# Changing a nanobody against a Pseudomonas Amphi-Trp protein

The target is an Amphi-Trp domain-containing protein from Pseudomonas, and the sequence used here may be just one domain of it. The binder is a 121-residue nanobody (VHH).

Target sequence: MFDDDAEDTRSRAEQGKKNEQFRDLYMGVKMEIADDADNGSVKSTVRIGKGDLEFIDALTERLEGEGRSVKWDEDNRRLHIDSSEASEE

Starting nanobody: QVQLVESGGGLVQAGGSLRLSCAASGFSISTASGWWYRQAPGKEREWVAAITSGGSETWYADSVKGRFTISRDNAKNTVYLQMNSLKPEDTAVYYCNVRLHITPDYKEEYWGQGTQVTVSA

Co-folded model of the target and the binder:
């Protein structure tokens, strides 16, 4: 059932912006990983902007779900990603 | 000295096209990934498109997918952004960014000065 008022519209718009922001962050990280692989590295280090800090847990979960090891270096705002076969055997 | 210079911006009517160029000097882009960002007045800078250093993969923000195409010409040391079907909401200063591989664990990041794109209704 579609039932909408101004507050509901604002809430949906706000969530849509956060979803887009996370998607852009994740796509950027995936691009870094791909580029590192093209340069012979299965390890990537990605700087995380202050506006993206709220997404660290979700980003880590998504990347670990792809079989990668992820370590968050809070002091330097660096996400260390290892795409080697660390989770097998 | 390292320099990135964007060009090709301007005023265009909605539905029109522009091609942005990002020419690098002082280093070879062949070992650098290419990125485009944009910043509209009063908004945060946002990612638009990216291309790997080898050109094997390209990625786009959902808002531009199907309309914009990133490419590179390593012989001309240049990254491009072809923008088609432009909309007023594409109005922004567009920035080129390259990320040069120095070591497996370290990349040097360079930014251009930006080029204005204005799309009139």

The site lies mainly along a helical stretch of the target, from Glu20 to Asn39. Met27 and Met31 offer a nonpolar surface, followed by the acidic Glu32, Asp35, Asp36 and Asp38. Residues are numbered sequentially along each chain, without an antibody numbering scheme.

All structures and effects on binding here are computed rather than measured. Each step alters the working design, meaning the best one so far, and is compared with it. Every change is in the binder.

## 1. Positions 50, 104 and 107

Do A50T, P104G and K107L together strengthen binding? No, predicted binding gets weaker, and the starting design stays.

Before the changes, Ala50 in CDR2 rests against the target's Met31. In CDR3, Pro104 grazes the target's Ser41 and Lys43, while Lys107 forms salt bridges with its Glu32 and Asp36. The variant cannot be placed reliably on the target. Leucine cannot form salt bridges, which is a plausible cost, but the three effects cannot be separated.

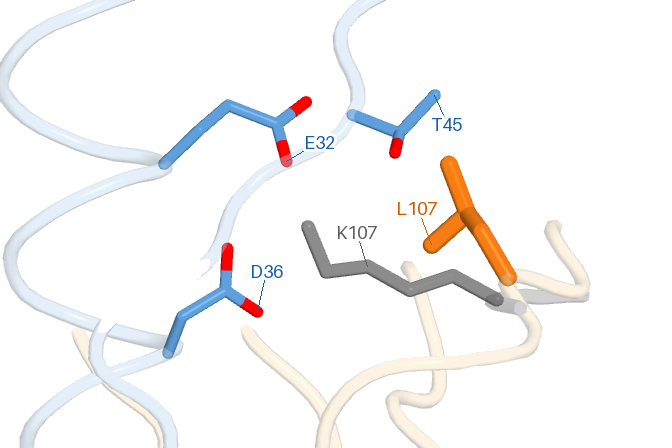
K107L, with the variant laid onto the earlier pose, shows the old side chain in gray, the new one in orange and the target's Glu32, Asp36 and Thr45 in blue. The close-ups each come from a single predicted structure, whose polar contacts are dashed; the text goes by what most predictions agree on, which may be fewer bonds.

## 2. Positions 50, 52 and 101

Which binds more tightly, the variant with A50M, T52H and H101N or the working design? The working design does, by prediction, so it stays.

The binder's Ala50 and Thr52 lie against the target's Met31, with Thr52 also touching Asp35. His101 in CDR3 hydrogen-bonds to the target's Asp35 and Asn39. The variant's pose is uncertain. Larger side chains at 50 and 52 may crowd the helix, though the change at 101 could also matter.

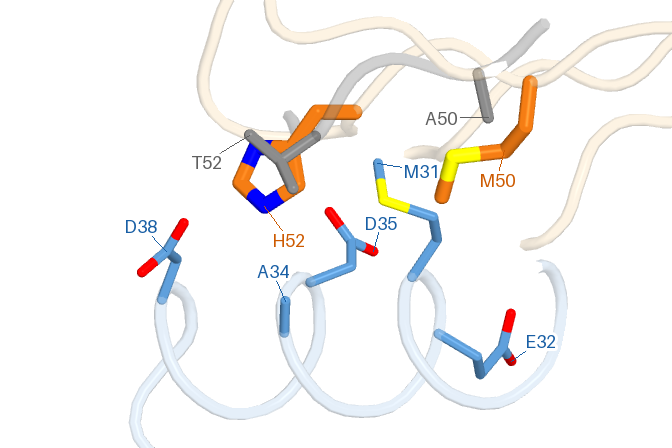
T52H and A50M are shown with the target's Met31, Glu32, Ala34, Asp35 and Asp38.

## 3. Position 54

If we introduce G54K, does binding go down? No, it is predicted to go up, and G54K joins the working design.

Gly54 in CDR2 has no lasting contact with the target. Lysine reaches the target's Asp38 and lies against it, while the binder's Ser33 loses its contact with Asp35. No salt bridge appears, so the benefit probably comes from added contact and a positive charge near an acidic surface.

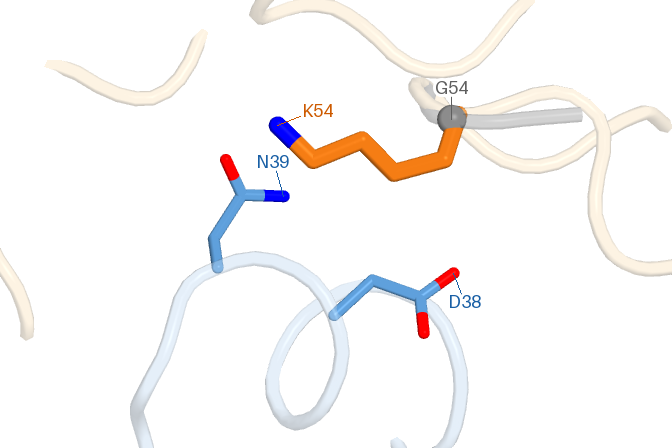
G54K is shown with the target's Asp38 and Asn39.

## 4. Positions 33, 51 and 54

Is binding lost with S33V, I51Y and K54M? Yes, predicted binding declines, and the changes are dropped.

Ser33 in CDR1 and Ile51 in CDR2 only brush the target's Met31, with Ser33 also close to Asp35. Lys54 touches the target's Asp38. The variant has no dependable pose. It adds bulk at 33 and 51 and removes the charge at 54, and any of these could be responsible.

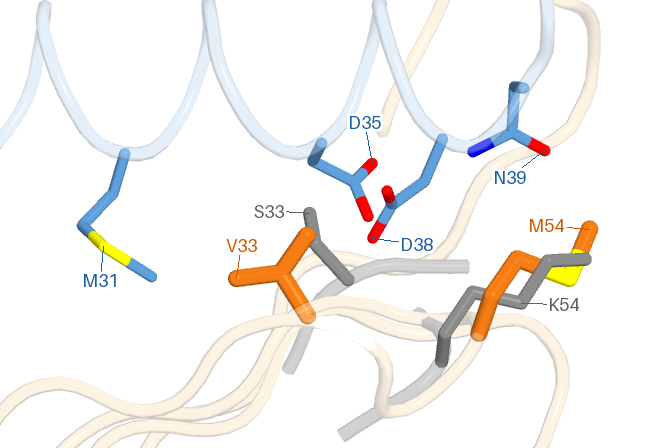
K54M and S33V are shown with the target's Met31, Asp35, Asp38 and Asn39.

## 5. Position 107

Should we keep or toss K107D? Toss it, since modelled binding worsens.

The binder's Lys107 pairs with the target's Glu32 and Asp36. Aspartate puts a negative charge beside those acids, and no clear pose emerges. Losing the salt bridges and adding repulsion is the likely cause.

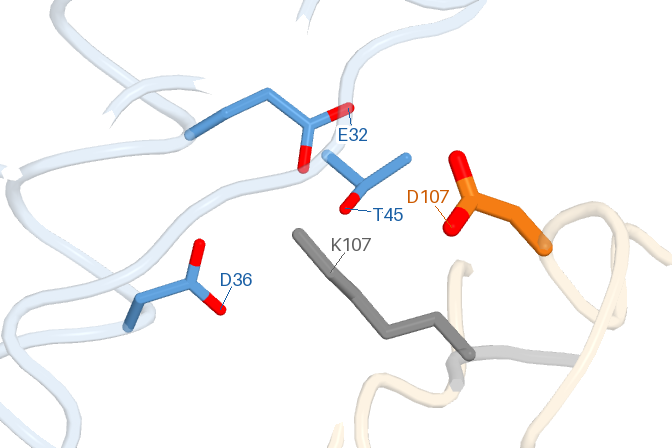
K107D, with the variant laid onto the earlier pose, is shown with the target's Glu32, Asp36 and Thr45.

## 6. Position 56

Does S56T strengthen binding? No, predicted binding stays about the same, and Ser56 remains.

Ser56 in CDR2 hydrogen-bonds to the target's Asp38. Threonine also has a hydroxyl group but makes only a glancing contact there. The hydrogen bond seems to contribute little.

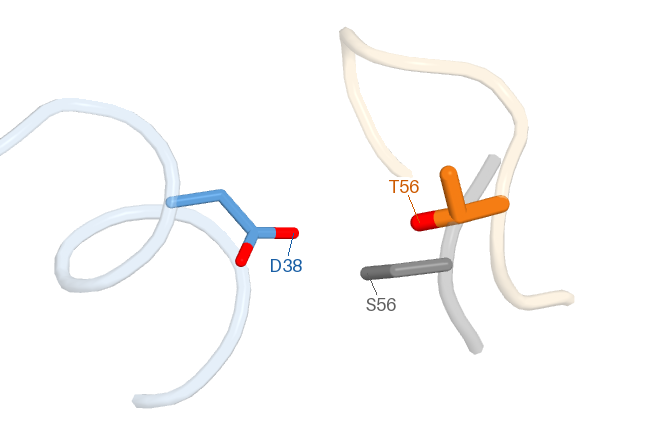
S56T is shown with the target's Asp38.

## 7. Positions 51, 57 and 107

Which binds more tightly, the variant with I51E, E57R and K107D or the working design? The working design is predicted to, by a wide margin, and it stays.

In CDR2, Ile51 lightly touches the target's Met31 and Glu57 its Ala34. Lys107 holds the salt bridges to the target's Glu32 and Asp36. The variant cannot be positioned with confidence. K107D was already unfavorable alone, and the larger drop suggests a further cost from one or both other changes.

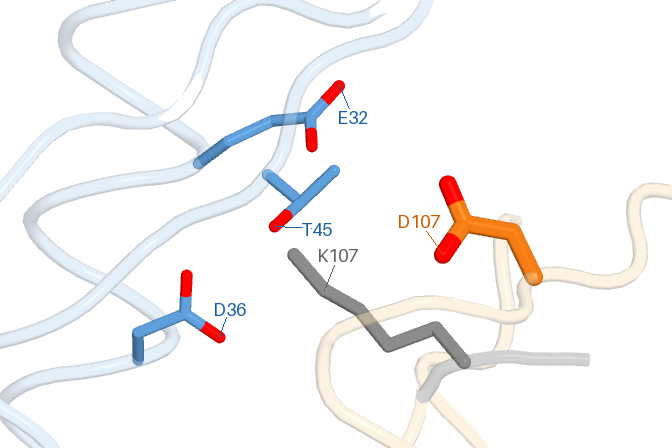
K107D is shown with the target's Glu32, Asp36 and Thr45.

## 8. Position 56

If we introduce S56K, does binding go down? No, it holds steady in the prediction, and the working design is unchanged.

Lysine replaces the serine's hydrogen bond to the target's Asp38 with a salt bridge. The binder's Pro104 also gains a backbone hydrogen bond to the target's Ser41. These contacts look attractive yet bring no clear gain, again suggesting that little depends on position 56.

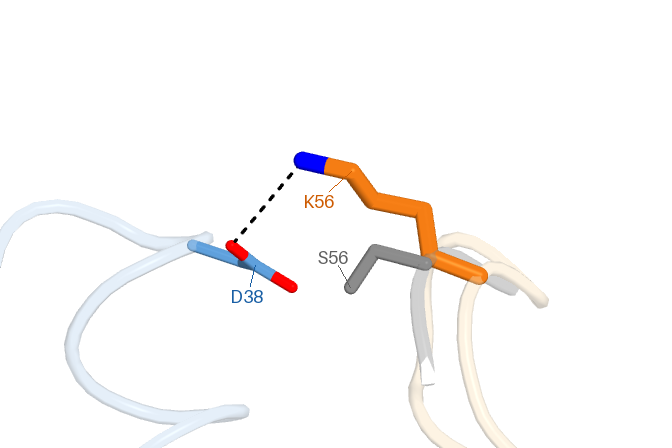
S56K is shown with the target's Asp38.

## 9. Positions 31, 52 and 56

Is binding lost with T31V, T52S and S56A? No, it is predicted to be preserved, but with no gain the changes are left out.

In CDR1, Val31 gives up the threonine's faint contact with the target's Asn39. Ser52 sits more loosely than threonine against the target's Met31 and Asp35, and Ala56 cannot hydrogen-bond to Asp38. Elsewhere, the binder's Trp59 loses contact with the target's Met27 and Lys30. Its Asp62 gains a backbone hydrogen bond to Asp24, though like charges draw close there and between its Glu57 and the target's Asp38. The interface appears to tolerate this combined trimming.

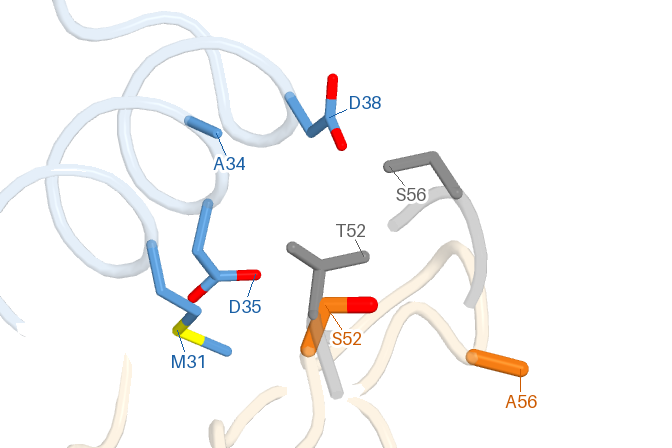
T52S and S56A are shown with the target's Met31, Ala34, Asp35 and Asp38.

## 10. Position 107

Should we keep or toss K107R? Toss it, because predicted binding worsens.

Arginine preserves the salt bridges to the target's Glu32 and Asp36 and adds one to Asp35. However, the binder's His101 loses its contact with Asp36 and its hydrogen bond to Asn39. The broader charged group may disturb this neighbor, so charge alone seems insufficient at 107.

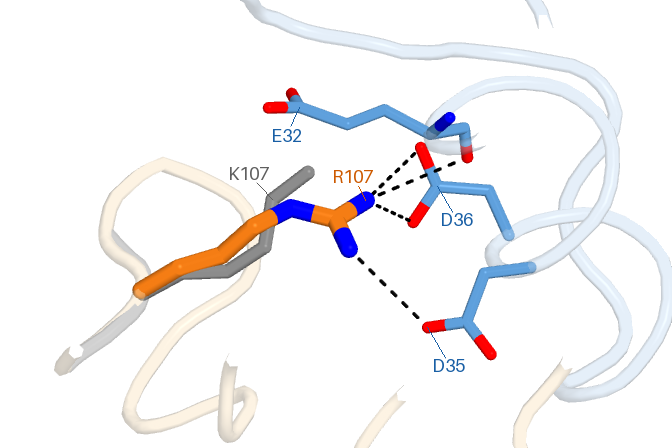
K107R, with the old binder laid onto the new pose, is shown with the target's Glu32, Asp35 and Asp36.

## 11. Position 107

Does K107Y strengthen binding? No, computed binding gets weaker, and Lys107 stays.

Tyrosine is bulky and uncharged, so it cannot replace the salt bridges to the target's Glu32 and Asp36, and the pose becomes unreliable. Taken together, the variants at 107 suggest a need for both lysine's charge and its slender shape.

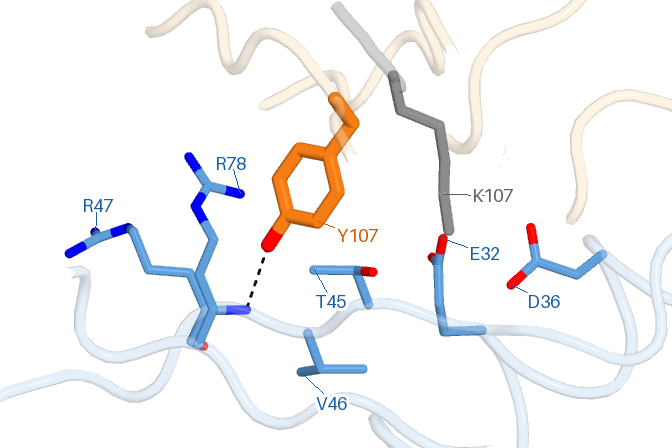
K107Y is shown with the target's Glu32, Asp36, Thr45, Val46, Arg47 and Arg78.

## 12. Position 53

Which binds more tightly, the S53R variant or the working design? Neither, as they look equivalent in the prediction, so Ser53 remains.

Ser53 in CDR2 hydrogen-bonds to the target's Asp35 and Asn39. Arginine retains the backbone bond to Asp35 and trades the side-chain bonds for salt bridges to Asp35 and Asp36. Meanwhile, the binder's His101 loses its hold on Asp36 and Asn39. The gains and losses may cancel.

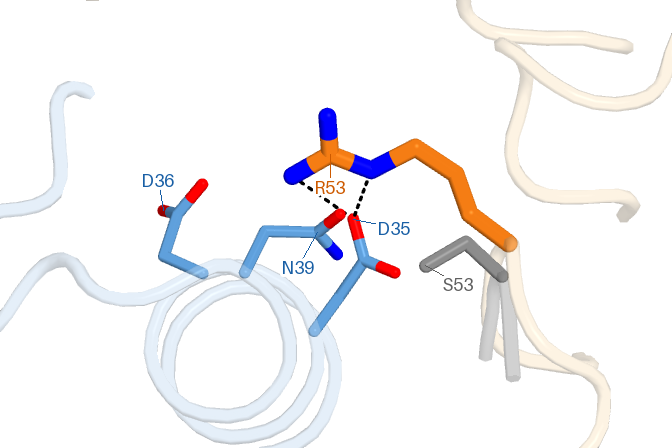
S53R is shown with the target's Asp35, Asp36 and Asn39.

## 13. Position 33

If we introduce S33R, does binding go down? Yes, it is predicted to drop, and the change is discarded.

The binder's Ser33 sits just at the edge of contact with the target's Met31 and Asp35. Arginine's charge should suit the nearby acids, yet the variant finds no convincing pose. There may be too little room for a long side chain.

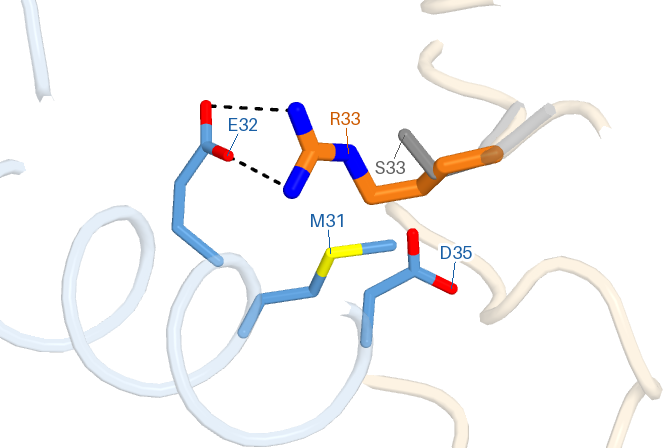
S33R is shown with the target's Met31, Glu32 and Asp35.

## 14. Position 55

Is binding lost with G55K? No, the prediction shows a gain, and G55K joins G54K in the working design.

Gly55 in CDR2 makes no persistent contact, whereas lysine lies against the target's Asp38 and forms a salt bridge with it. The binder's Lys54 moves from Asp38 to Asn39, and Ser56 releases its hydrogen bond to Asp38. Farther away, the framework's Asp62 gains contact with the target's Glu20 and a backbone hydrogen bond to Asp24. The paired lysines probably cover the acidic end of the helix better than Lys54 alone.

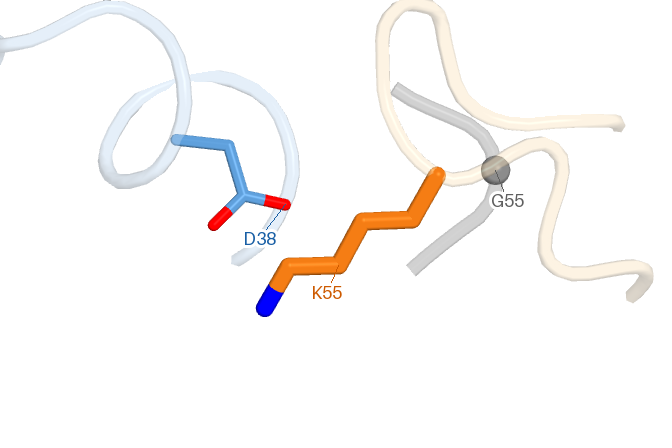
G55K is shown with the target's Asp38.

## 15. Positions 50, 99 and 101

Should we keep or toss A50G, R99L and H101F? Keep them, since predicted binding improves, and all three enter the working design.

Gly50 touches the target's Met31 more lightly than alanine does. In CDR3, Leu99 gives up the arginine's salt bridge to the target's Glu32 but also removes a positive charge near its Arg47. Phe101 loses the histidine's hydrogen bonds and lies across the target's Asp35, Asp36 and Asn39.

Elsewhere in the binder, Ser33 gains a hydrogen bond to Asp35, Lys54 regains Asp38, and Pro104 loses a backbone bond to Ser41. Better shape fit and less repulsion may outweigh the lost polar contacts, but no single change can be credited.

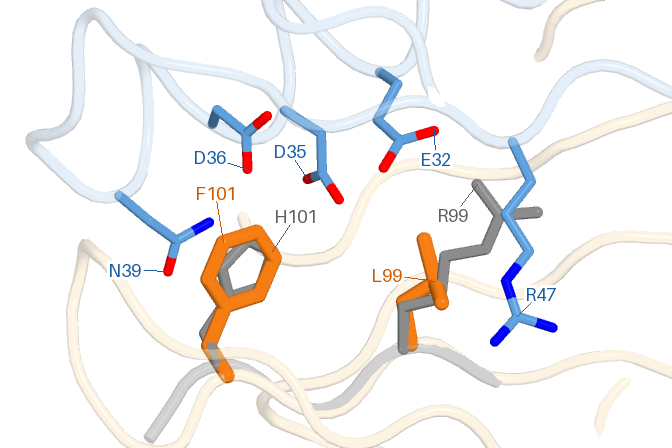
H101F and R99L are shown with the target's Glu32, Asp35, Asp36, Asn39 and Arg47.

## 16. Position 34

Does G34I strengthen binding? No, predicted binding gets much weaker, and Gly34 stays.

Gly34 in CDR1 skims the target's Met31. Isoleucine makes no stable target contact, and the binder shifts. Its Thr31 and Ser33 gain hydrogen bonds, but its Trp35, Glu44 and Trp47 lose contact with the target's Glu32, Gly51 and Met27, respectively. The branched side chain probably distorts the binder's own surface.

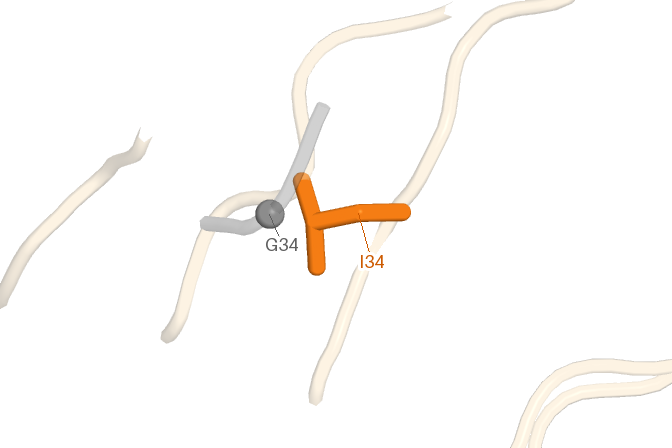
G34I is shown with no target residue close enough to be drawn.

## 17. Position 33

Which binds more tightly, the S33H variant or the working design? The working design is predicted to bind far more tightly, and it stays.

Like serine, histidine here hydrogen-bonds to the target's Asp35, and it adds close contact with that residue. These contacts do not explain the drop. Still, every larger side chain tried at 33 has accompanied a worse prediction, which hints at limited space.

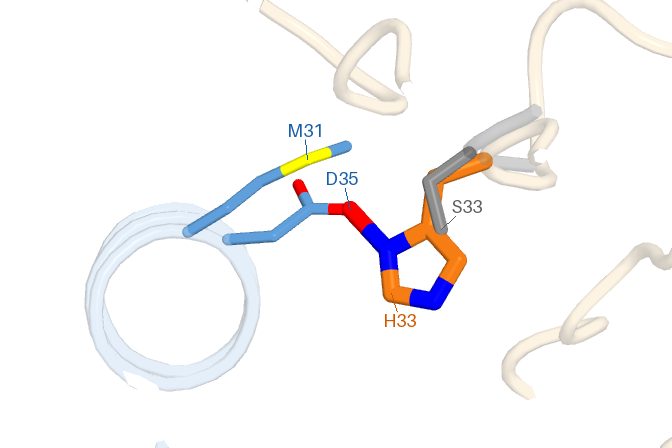
S33H is shown with the target's Met31 and Asp35.

## The resulting design

The best design overall comes from step 15 and carries A50G, G54K, G55K, R99L and H101F. It is predicted to bind far better than the start, with a confidently modelled interface.

Final sequence: QVQLVESGGGLVQAGGSLRLSCAASGFSISTASGWWYRQAPGKEREWVAGITSKKSETWYADSVKGRFTISRDNAKNTVYLQMNSLKPEDTAVYYCNVLLFITPDYKEEYWGQGTQVTVSA

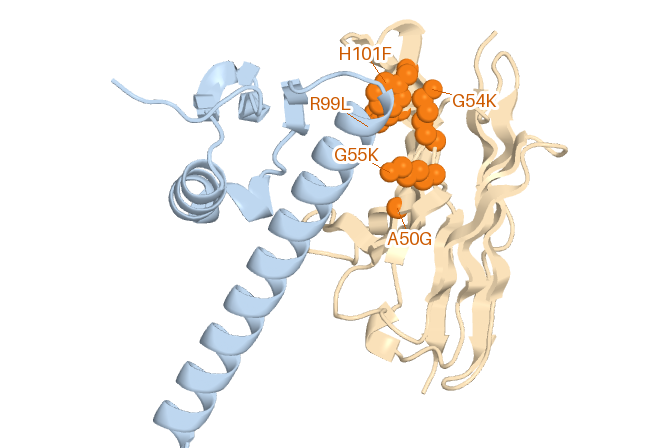
The whole final complex shows the target in pale blue, the binder in pale orange and the side chains that differ from the start as orange spheres.

## What this target wants from a binder

The predictions favor an aromatic surface over the middle of the helix. The binder's Trp35, Trp47 and Trp59 together cover the target's Met27, Gly28 and Met31, although no step changes them. Toward the ends of the site, the binder's Asp62 and Glu109, also untested, pair with the target's Arg23 and Arg47.

At the acidic end, the predictions favor carefully placed lysines: binder position 107 for Glu32 and Asp36, and positions 54 and 55 around Asp38. The binder's Ser33 and Ser53 supply hydrogen bonds to the target's Asp35. Gly50, Leu99 and Phe101 are favored as a set, while position 56 is tolerant.

The predictions argue against replacing Lys107, even with arginine, and against enlarging Ser33 or Gly34. They also discourage adding positive charge indiscriminately, since new salt bridges from positions 53 and 56 bring no predicted gain.